Engineer: The target is a VOC family virulence protein from a Gammaproteobacteria bacterium: MSLKDIDHVAIPIEHVDELLTFYEELGFRLNRDHAPNFYSVHLGDTKINFHAPSVWMSDRFTLRARDATPGCGDFCVVWEGTQDQLHGMLNQNKVPIVEGPVERDGAMAGGRRGMSTYVRDPDGNLIEFIRY

The starting nanobody, numbered sequentially along its chain, is: QVQLVESGGGVVQAGGSLRLSCAASGSTFSENVMAWYRQAPGNVRRLVAAISSSGGRTNYEDSVRGRFTISRDNAENTVSLQMNSLKPEDTAIYYCNVFLISSDMRYWSNSWGQGTQVTVSS

Folding the sequences together gives this model.
């Protein structure tokens, strides 16, 4: 098979500075090299690309998800710590928990179940932390 | 190639109003998103407001929503920012911006005006 991994995903964003701070505080590595139009937040060998309003409001920038609007993101990342450490990190950053911990089917080892905790970022995107 | 010239900045008392204007010259103004950014001392340039090419869609930074209005006149190649209920926190250099993308989407760039100072005193 010639495919390997998801290299990146992309979403439009509205609350630019708040969103960048949110992801940086959660442990993502921020890239601003193409500010103020494009940003990315990196985790492991993957990233989430952010399209600022100047980009996603453009009728000329068509190489993006059709009809995507801020708040459309739904991502899951692996938390390698304990649940108590996760709750501590979220509480320290004043991030409310929307749901969890609950069991969910994850991707690791071909679909093992994990324990998931859900939050929302400043644009309302859904962020899931799964523990195995 | 697009050139942008801002006007309308100045000193105003808190609670007052200013109207910023940006005249664009050169290519396809009516096909591009236009925006206003601002930069306070010691900070990065931050988006204030953006307006789609047709004027049908707008985006505002939360701190200015309800107080500032972006508009455009494609016949005159101008974009404006009406700034009402000004606060000292609005003090900054305001920049007009256009996001330019090539027809094949291989290249993109920004064009910026020189900036106009807005100072809000109490």
């Amino acid at each position: 098979m010639s495919l390997k991994d998801i290299d990146h995903v992309a979403i439009p964003i509205e609350h630019v500075d708040e969103l960048l701070t949110f992801y940086e505080e959660l442990g993502f590595r921020l890239n601003r090299d193409h500010a103020p139009n494009f940003y990315s937040v990196h985790l492991g060998d993957t990233k989430i690309n952010f399209h600022a309003p100047s980009v996603w409001m453009s009728d000329r920038f068509t190489l993006r998800a059709r009809d995507a609007t801020p708040g459309c993101g739904d991502f899951c990342v692996v938390w390698e710590g304990t649940q108590d450490q996760l709750h501590g990190m979220l509480n320290q950053n004043k991030v409310p928990i929307v749901e969890g911990p609950v069991e969910r089917d994850g991707a690791m080892a071909g679909g093992r179940r994990g324990m998931s905790t859900y939050v929302r970022d400043p644009d309302g995107n859904l962020i899931e932390f799964i523990r195995y | 190639q697009v050139q942008l010239v801002e006007s309308g900045g100045g000193v105003v008392q808190a609670g007052g109003s200013l109207r910023l204007s940006c005249a664009a010259s050169g290519s396809t103004f009516s096909e591009n998103v236009m925006a206003w950014y601002r930069q306070a001392p010691g900070n990065v340039r931050r988006l204030v407001a953006a307006i789609s090419s047709s004027g049908g869609r707008t985006n505002y930074e939360d701190s200015v929503r309800g107080r500032f209005t972006i508009s455009r006149d494609n016949a005159e190649n101008t974009v404006s920012l009406q700034m009402n209920s000004l606060k000292p926190e609005d003090t900054a250099i305001y920049y007009c911006n256009v996001f330019l993308i090539s027809s094949d989407m291989r290249y993109w760039s920004n064009s910026w005006g020189q900036g106009t100072q807005v100072t809000v005193s109490s």

Analyst: Every structure and binding effect here is predicted, and none is measured.

Engineer: Binder Ser102, in CDR3, only grazes target Arg60. Assume Ser102→Thr is introduced. Is binding predicted to drop?

Analyst: No, it's predicted to stay about level. Threonine finds no steady partner, and binder Phe99 loses contact with target Phe38. The starting design remains the template, the best so far, on which each mutant is built.

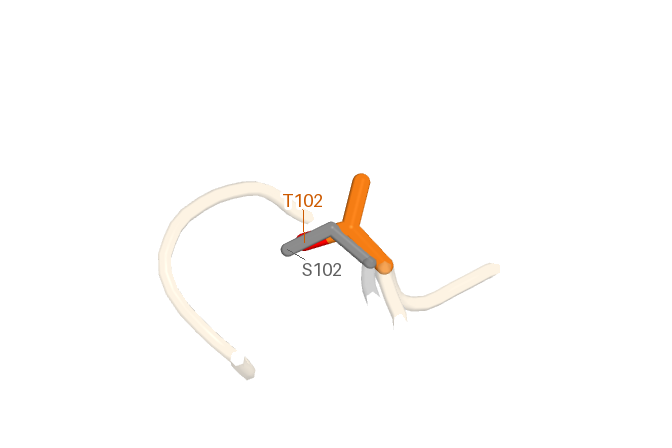
Ser102→Thr, with the old side chain gray and the new one orange; target residues, otherwise blue, are too distant to appear. In every panel, a dashed line is a polar contact in that particular model; the text goes by what most predictions agree on, which may be fewer bonds.

Engineer: CDR3's Asn110 hydrogen-bonds to target Asn37. Explain what Asn110→Gln does to binding.

Analyst: It impairs predicted binding, so asparagine stays. Glutamine keeps that bond, adds one to the backbone of target Ala35 and rests against Pro36. These contacts don't explain the decline, though the longer side chain may cost more to hold still.

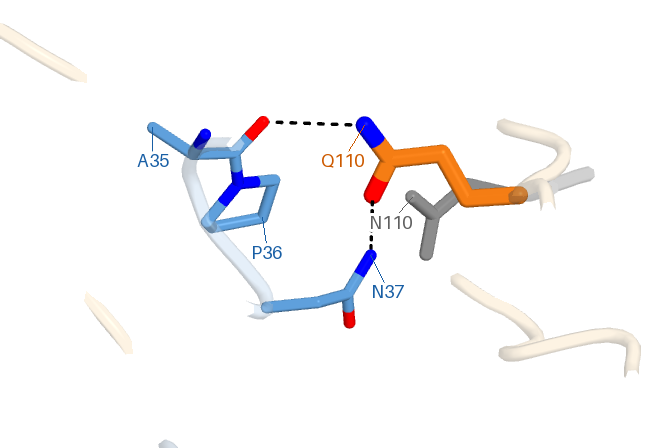
Asn110→Gln beside target Ala35, Pro36 and Asn37.

Engineer: CDR1's Glu31 forms a salt bridge with target Arg60, while CDR3's Met105 lies against target Phe61, Thr62 and Leu63. Indicate whether Glu31→Asp with Met105→Phe raises, lowers or preserves binding.

Analyst: The pair roughly preserves it in the prediction, and the template stands. The shorter aspartate loses the salt bridge, and phenylalanine keeps only target Phe61 and Leu63. Either the lost contacts matter little or the replacements offset each other.

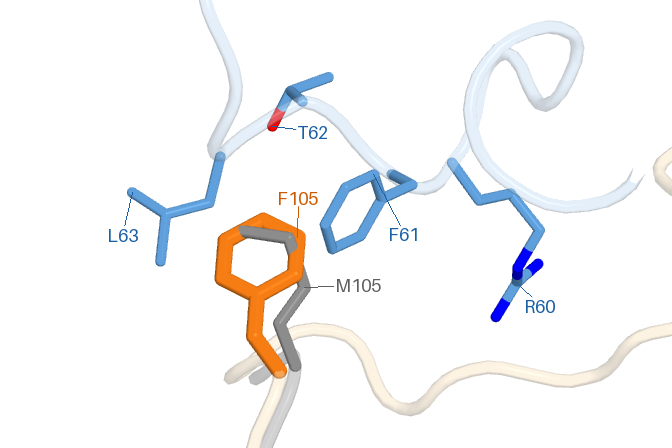
Met105→Phe with target Arg60, Phe61, Thr62 and Leu63.

Engineer: CDR2's Asn59 sits against target Pro53 and Met57. Does the Asn59→Ser mutant enhance binding?

Analyst: No, predicted binding is essentially unaltered, and serine isn't kept. It gives up target Met57 but hydrogen-bonds to Glu14, plausibly an even trade.

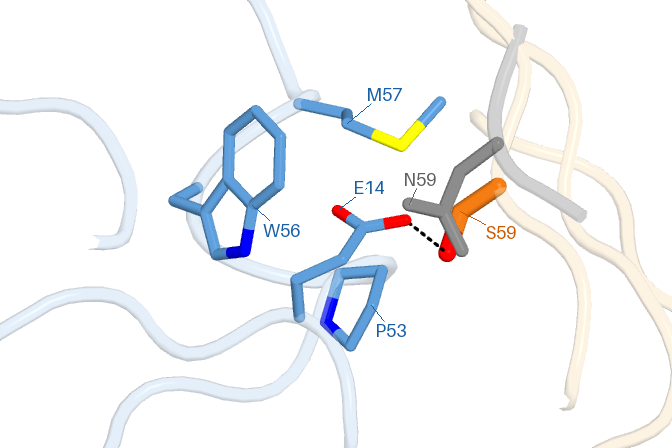
Asn59→Ser among target Glu14, Pro53, Trp56 and Met57.

Engineer: Assume Asn59→Gln is introduced instead, along with Ile51→Pro at a CDR2 position that brushes target Met57. Is binding predicted to drop?

Analyst: Yes, it's predicted to drop, so both are discarded. Glutamine keeps target Pro53 and Met57 and hydrogen-bonds to Glu14, while proline still only brushes Met57. Binder Ala50 loses that methionine as binder Ser52 and Ser53 gain it. Proline, lacking a backbone amide hydrogen, may distort the strand, but neither replacement is tested alone.

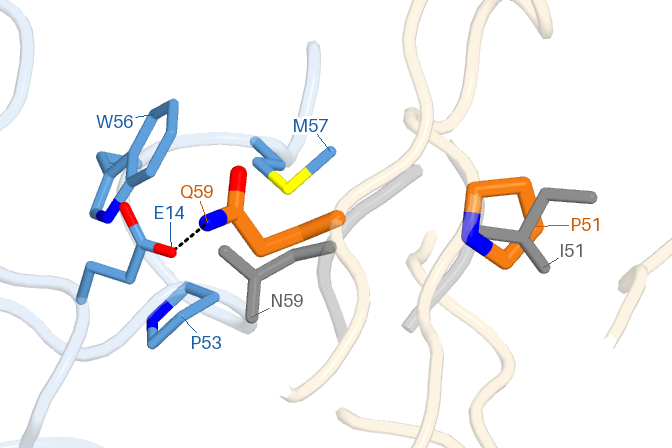
Asn59→Gln and Ile51→Pro with target Glu14, Pro53, Trp56 and Met57.

Engineer: CDR3's Asp104 has no lasting contact with the target. What does Asp104→Thr do to binding?

Analyst: It enhances predicted binding, and this mutant becomes the template. Threonine settles against target Leu63, and binder Ser103 gains a backbone-to-backbone hydrogen bond with target Thr62. Meanwhile, binder Ile101 loses its packing against target Arg60, and binder Met105 leaves Leu63. Threonine's methyl group probably suits a leucine neighbor better than a charged carboxylate does, and its branched shape may favor backbone pairing.

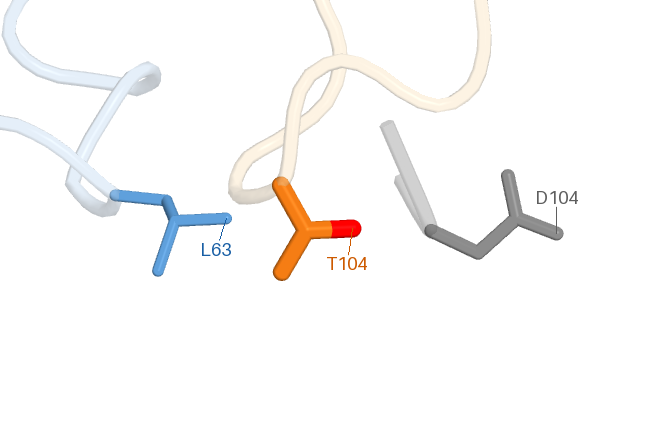
Asp104→Thr beside target Leu63, with the old binder laid onto the new pose.

Engineer: Binder Glu31 now only skims target Arg60, and CDR3's Phe99 rests on target Asn37, Ser54 and Val55. Does Glu31→Tyr with Phe99→Lys raise, lower or preserve binding?

Analyst: It lowers predicted binding sharply, and neither is kept. The binder can't be placed reliably, so there are no new contacts to describe. Putting a charge where an aromatic ring was packed is a plausible cause, though the tyrosine could also contribute.

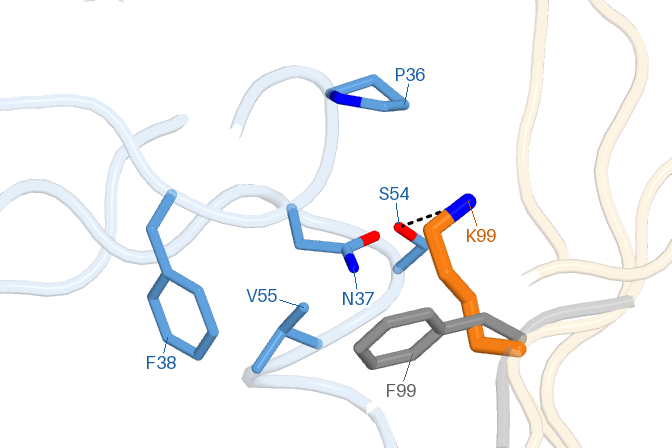
Phe99→Lys with target Pro36, Asn37, Phe38, Ser54 and Val55.

Engineer: Binder Ser103 pairs with the backbone of target Thr62 and Leu63, and binder Met105 now lies on target Phe38 and Phe61. Does Ser103→Pro with Met105→Leu enhance binding?

Analyst: No, computed binding is about the same, leaving the template as it is. The backbone bonds survive, and leucine meets the same two rings, apparently an adequate hydrophobic substitute.

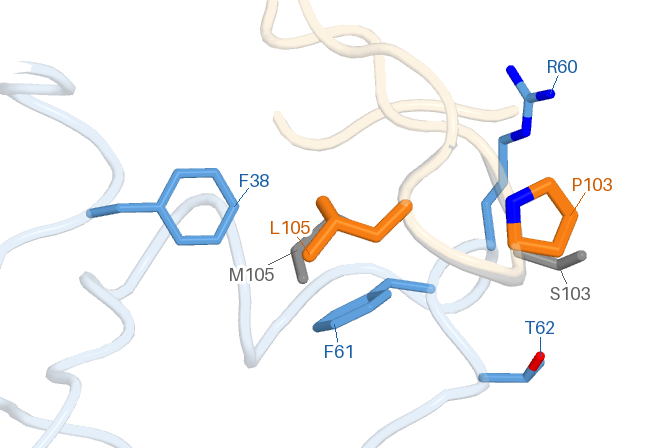
Ser103→Pro and Met105→Leu with target Phe38, Arg60, Phe61 and Thr62.

Engineer: CDR2's Arg57 lightly touches target Trp56 and Met57. Suppose Arg57→Lys accompanies Met105→Leu. Is binding predicted to drop?

Analyst: No, it's predicted to hold roughly level, and the template stays. Lysine retains the positive charge and grazes only target Met57, while leucine again covers both phenylalanines, so little seems to change chemically.

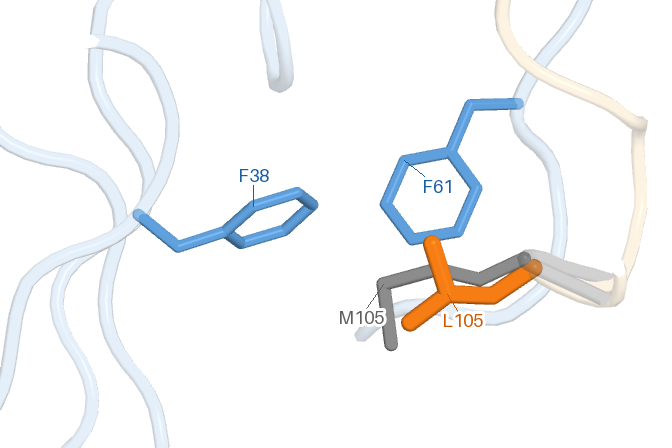
Met105→Leu against target Phe38 and Phe61.

Engineer: CDR2's Thr58 has marginal contact with target Met57. Explain what Thr58→Ile does when combined with Met105→Leu.

Analyst: The pair leaves predicted binding practically unchanged and isn't adopted. Leucine behaves as before, and isoleucine hardly reaches the target's methionine, probably too little for its hydrophobicity to help.

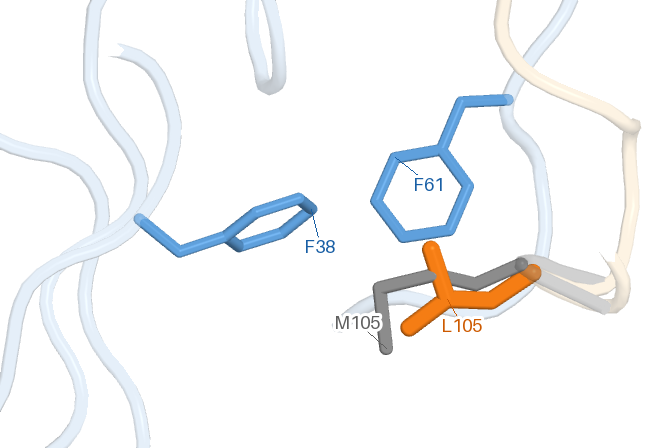
Met105→Leu in this mutant, beside target Phe38 and Phe61.

Engineer: Binder Ser103 bonds to target Thr62 and Leu63 through its backbone. Indicate whether Ser103→Lys raises, lowers or preserves binding.

Analyst: It's expected to preserve it, so serine stays. One hydrogen bond to target Thr62 goes, but both backbone-to-backbone bonds remain. Serine, proline and lysine all support this pairing, suggesting that the main chain matters most here.

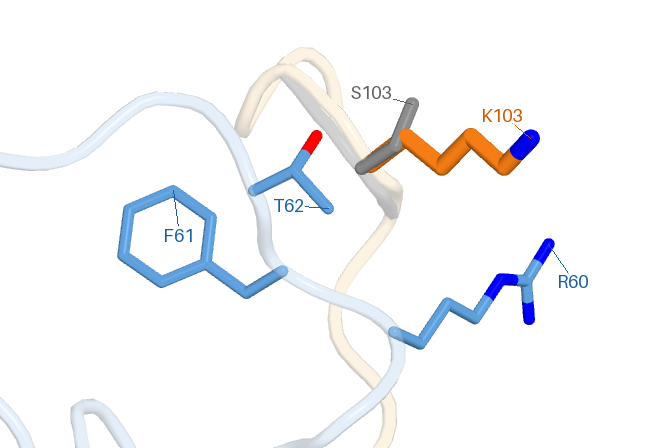
Ser103→Lys near target Arg60, Phe61 and Thr62.

Engineer: The binder's own Ser54, in CDR2, has no steady partner, and its Arg57 skims target Trp56 and Met57. Does Ser54→Asn with Arg57→Lys enhance binding?

Analyst: No, modelled binding hardly moves, and neither carries forward. Both new residues brush target Asp59, and lysine still skims Trp56 and Met57, presumably all too lightly to matter.

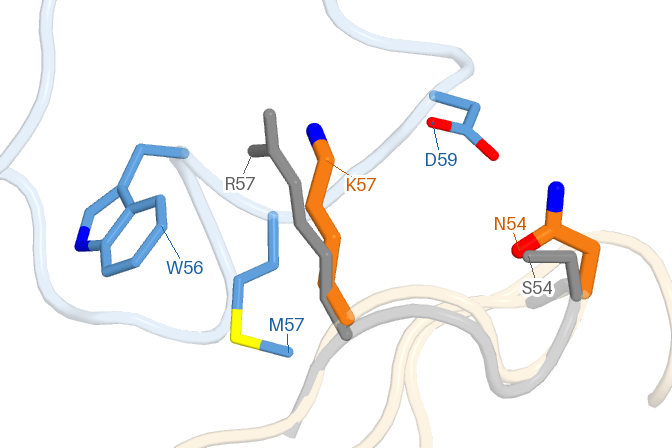
Arg57→Lys and Ser54→Asn with target Trp56, Met57 and Asp59.

Engineer: Binder Ser102 now grazes target Arg60 and Phe61. Assume Ser102→Thr comes with Ser54→Asn. Is binding predicted to drop?

Analyst: No, it's predicted to stay about level, and the template holds. Threonine makes the same faint contacts, and asparagine has no stable partner. Both side chains appear peripheral.

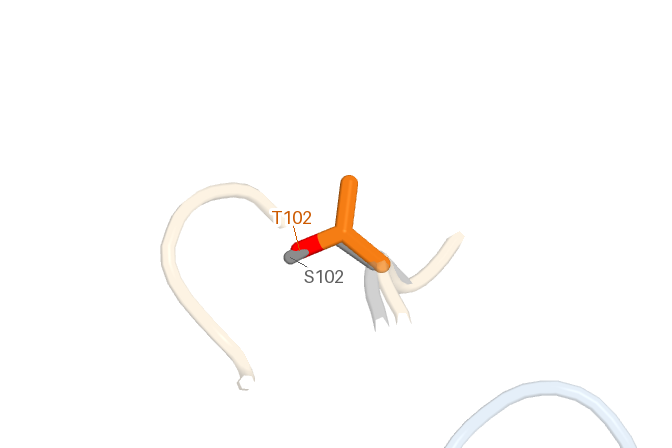
Ser102→Thr, with no target residue near enough to draw.

Engineer: CDR2's Gly55 makes no steady target contact, while binder Arg57 still skims target Trp56 and Met57. What does Gly55→Ser with Arg57→Lys do to binding?

Analyst: It enhances predicted binding, and both enter the template. Serine hydrogen-bonds to target Asp59 through its backbone and side chain, the backbone of binder Ser54 joins in, and lysine packs against target Met57. Farther away, binder Arg46 gains a salt bridge to target Glu18, and binder Asn59 bonds to target Glu14. Binder Glu61 and Asp62 also no longer sit near the like charges of target Asp17 and Glu18, respectively.

A hydroxyl and backbone amides suit a carboxylate, which may explain the gain. Lysine brings no predicted benefit in its other pairings, but serine is never tested alone, so the credit belongs to the pair.

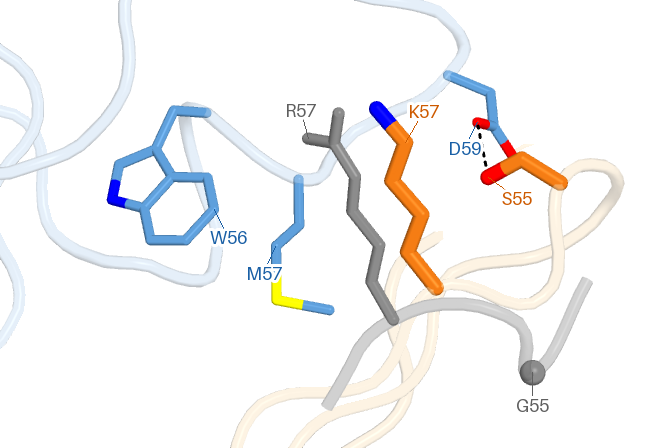
Arg57→Lys and Gly55→Ser with target Trp56, Met57 and Asp59.

Engineer: Binder Ile51 only just reaches target Met57. Does Ile51→Lys raise, lower or preserve binding?

Analyst: It roughly preserves predicted binding, and isoleucine stays. Lysine's contact is equally faint, suggesting that this side chain contributes little to the interface.

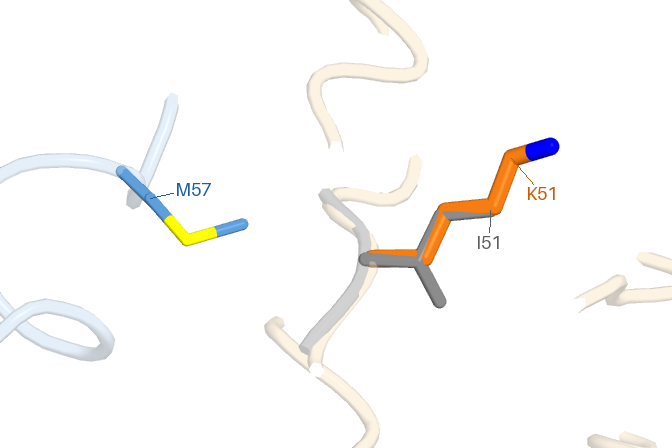
Ile51→Lys near target Met57.

Engineer: Which design comes out best overall?

Analyst: The one carrying Gly55→Ser, Arg57→Lys and Asp104→Thr, predicted to bind far better than the start: QVQLVESGGGVVQAGGSLRLSCAASGSTFSENVMAWYRQAPGNVRRLVAAISSSSGKTNYEDSVRGRFTISRDNAENTVSLQMNSLKPEDTAIYYCNVFLISSTMRYWSNSWGQGTQVTVSS

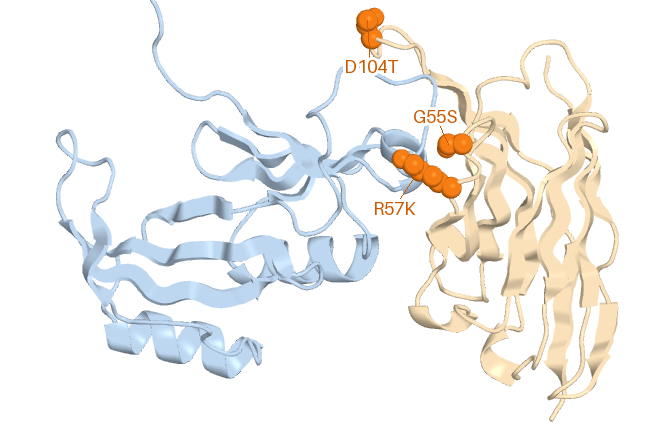
The final complex, with the target pale blue, the binder pale orange and side chains that differ from the start as orange spheres.

Engineer: What does this target want from a binder?

Analyst: The predictions favor a largely hydrophobic CDR3: Phe99 on target Asn37, Ser54 and Val55, with binder Ile101, Met105 and Trp108 covering target Phe61 and Phe38. Leucine also serves at binder position 105. Position 104 prefers threonine to aspartate against target Leu63, beside backbone pairing at 103 that tolerates varied side chains.

In CDR2, they favor a small hydrogen-bond donor at 55 facing target Asp59, together with lysine at 57 against target Met57. The framework contributes contacts too, though these go untested: Arg46 pairs with target Asp17 and Glu18, and binder Tyr37 and Trp112 rest on target Pro36.

They argue against lengthening binder Asn110 to glutamine, against Ile51→Pro with Asn59→Gln, and most strongly against Glu31→Tyr with Phe99→Lys.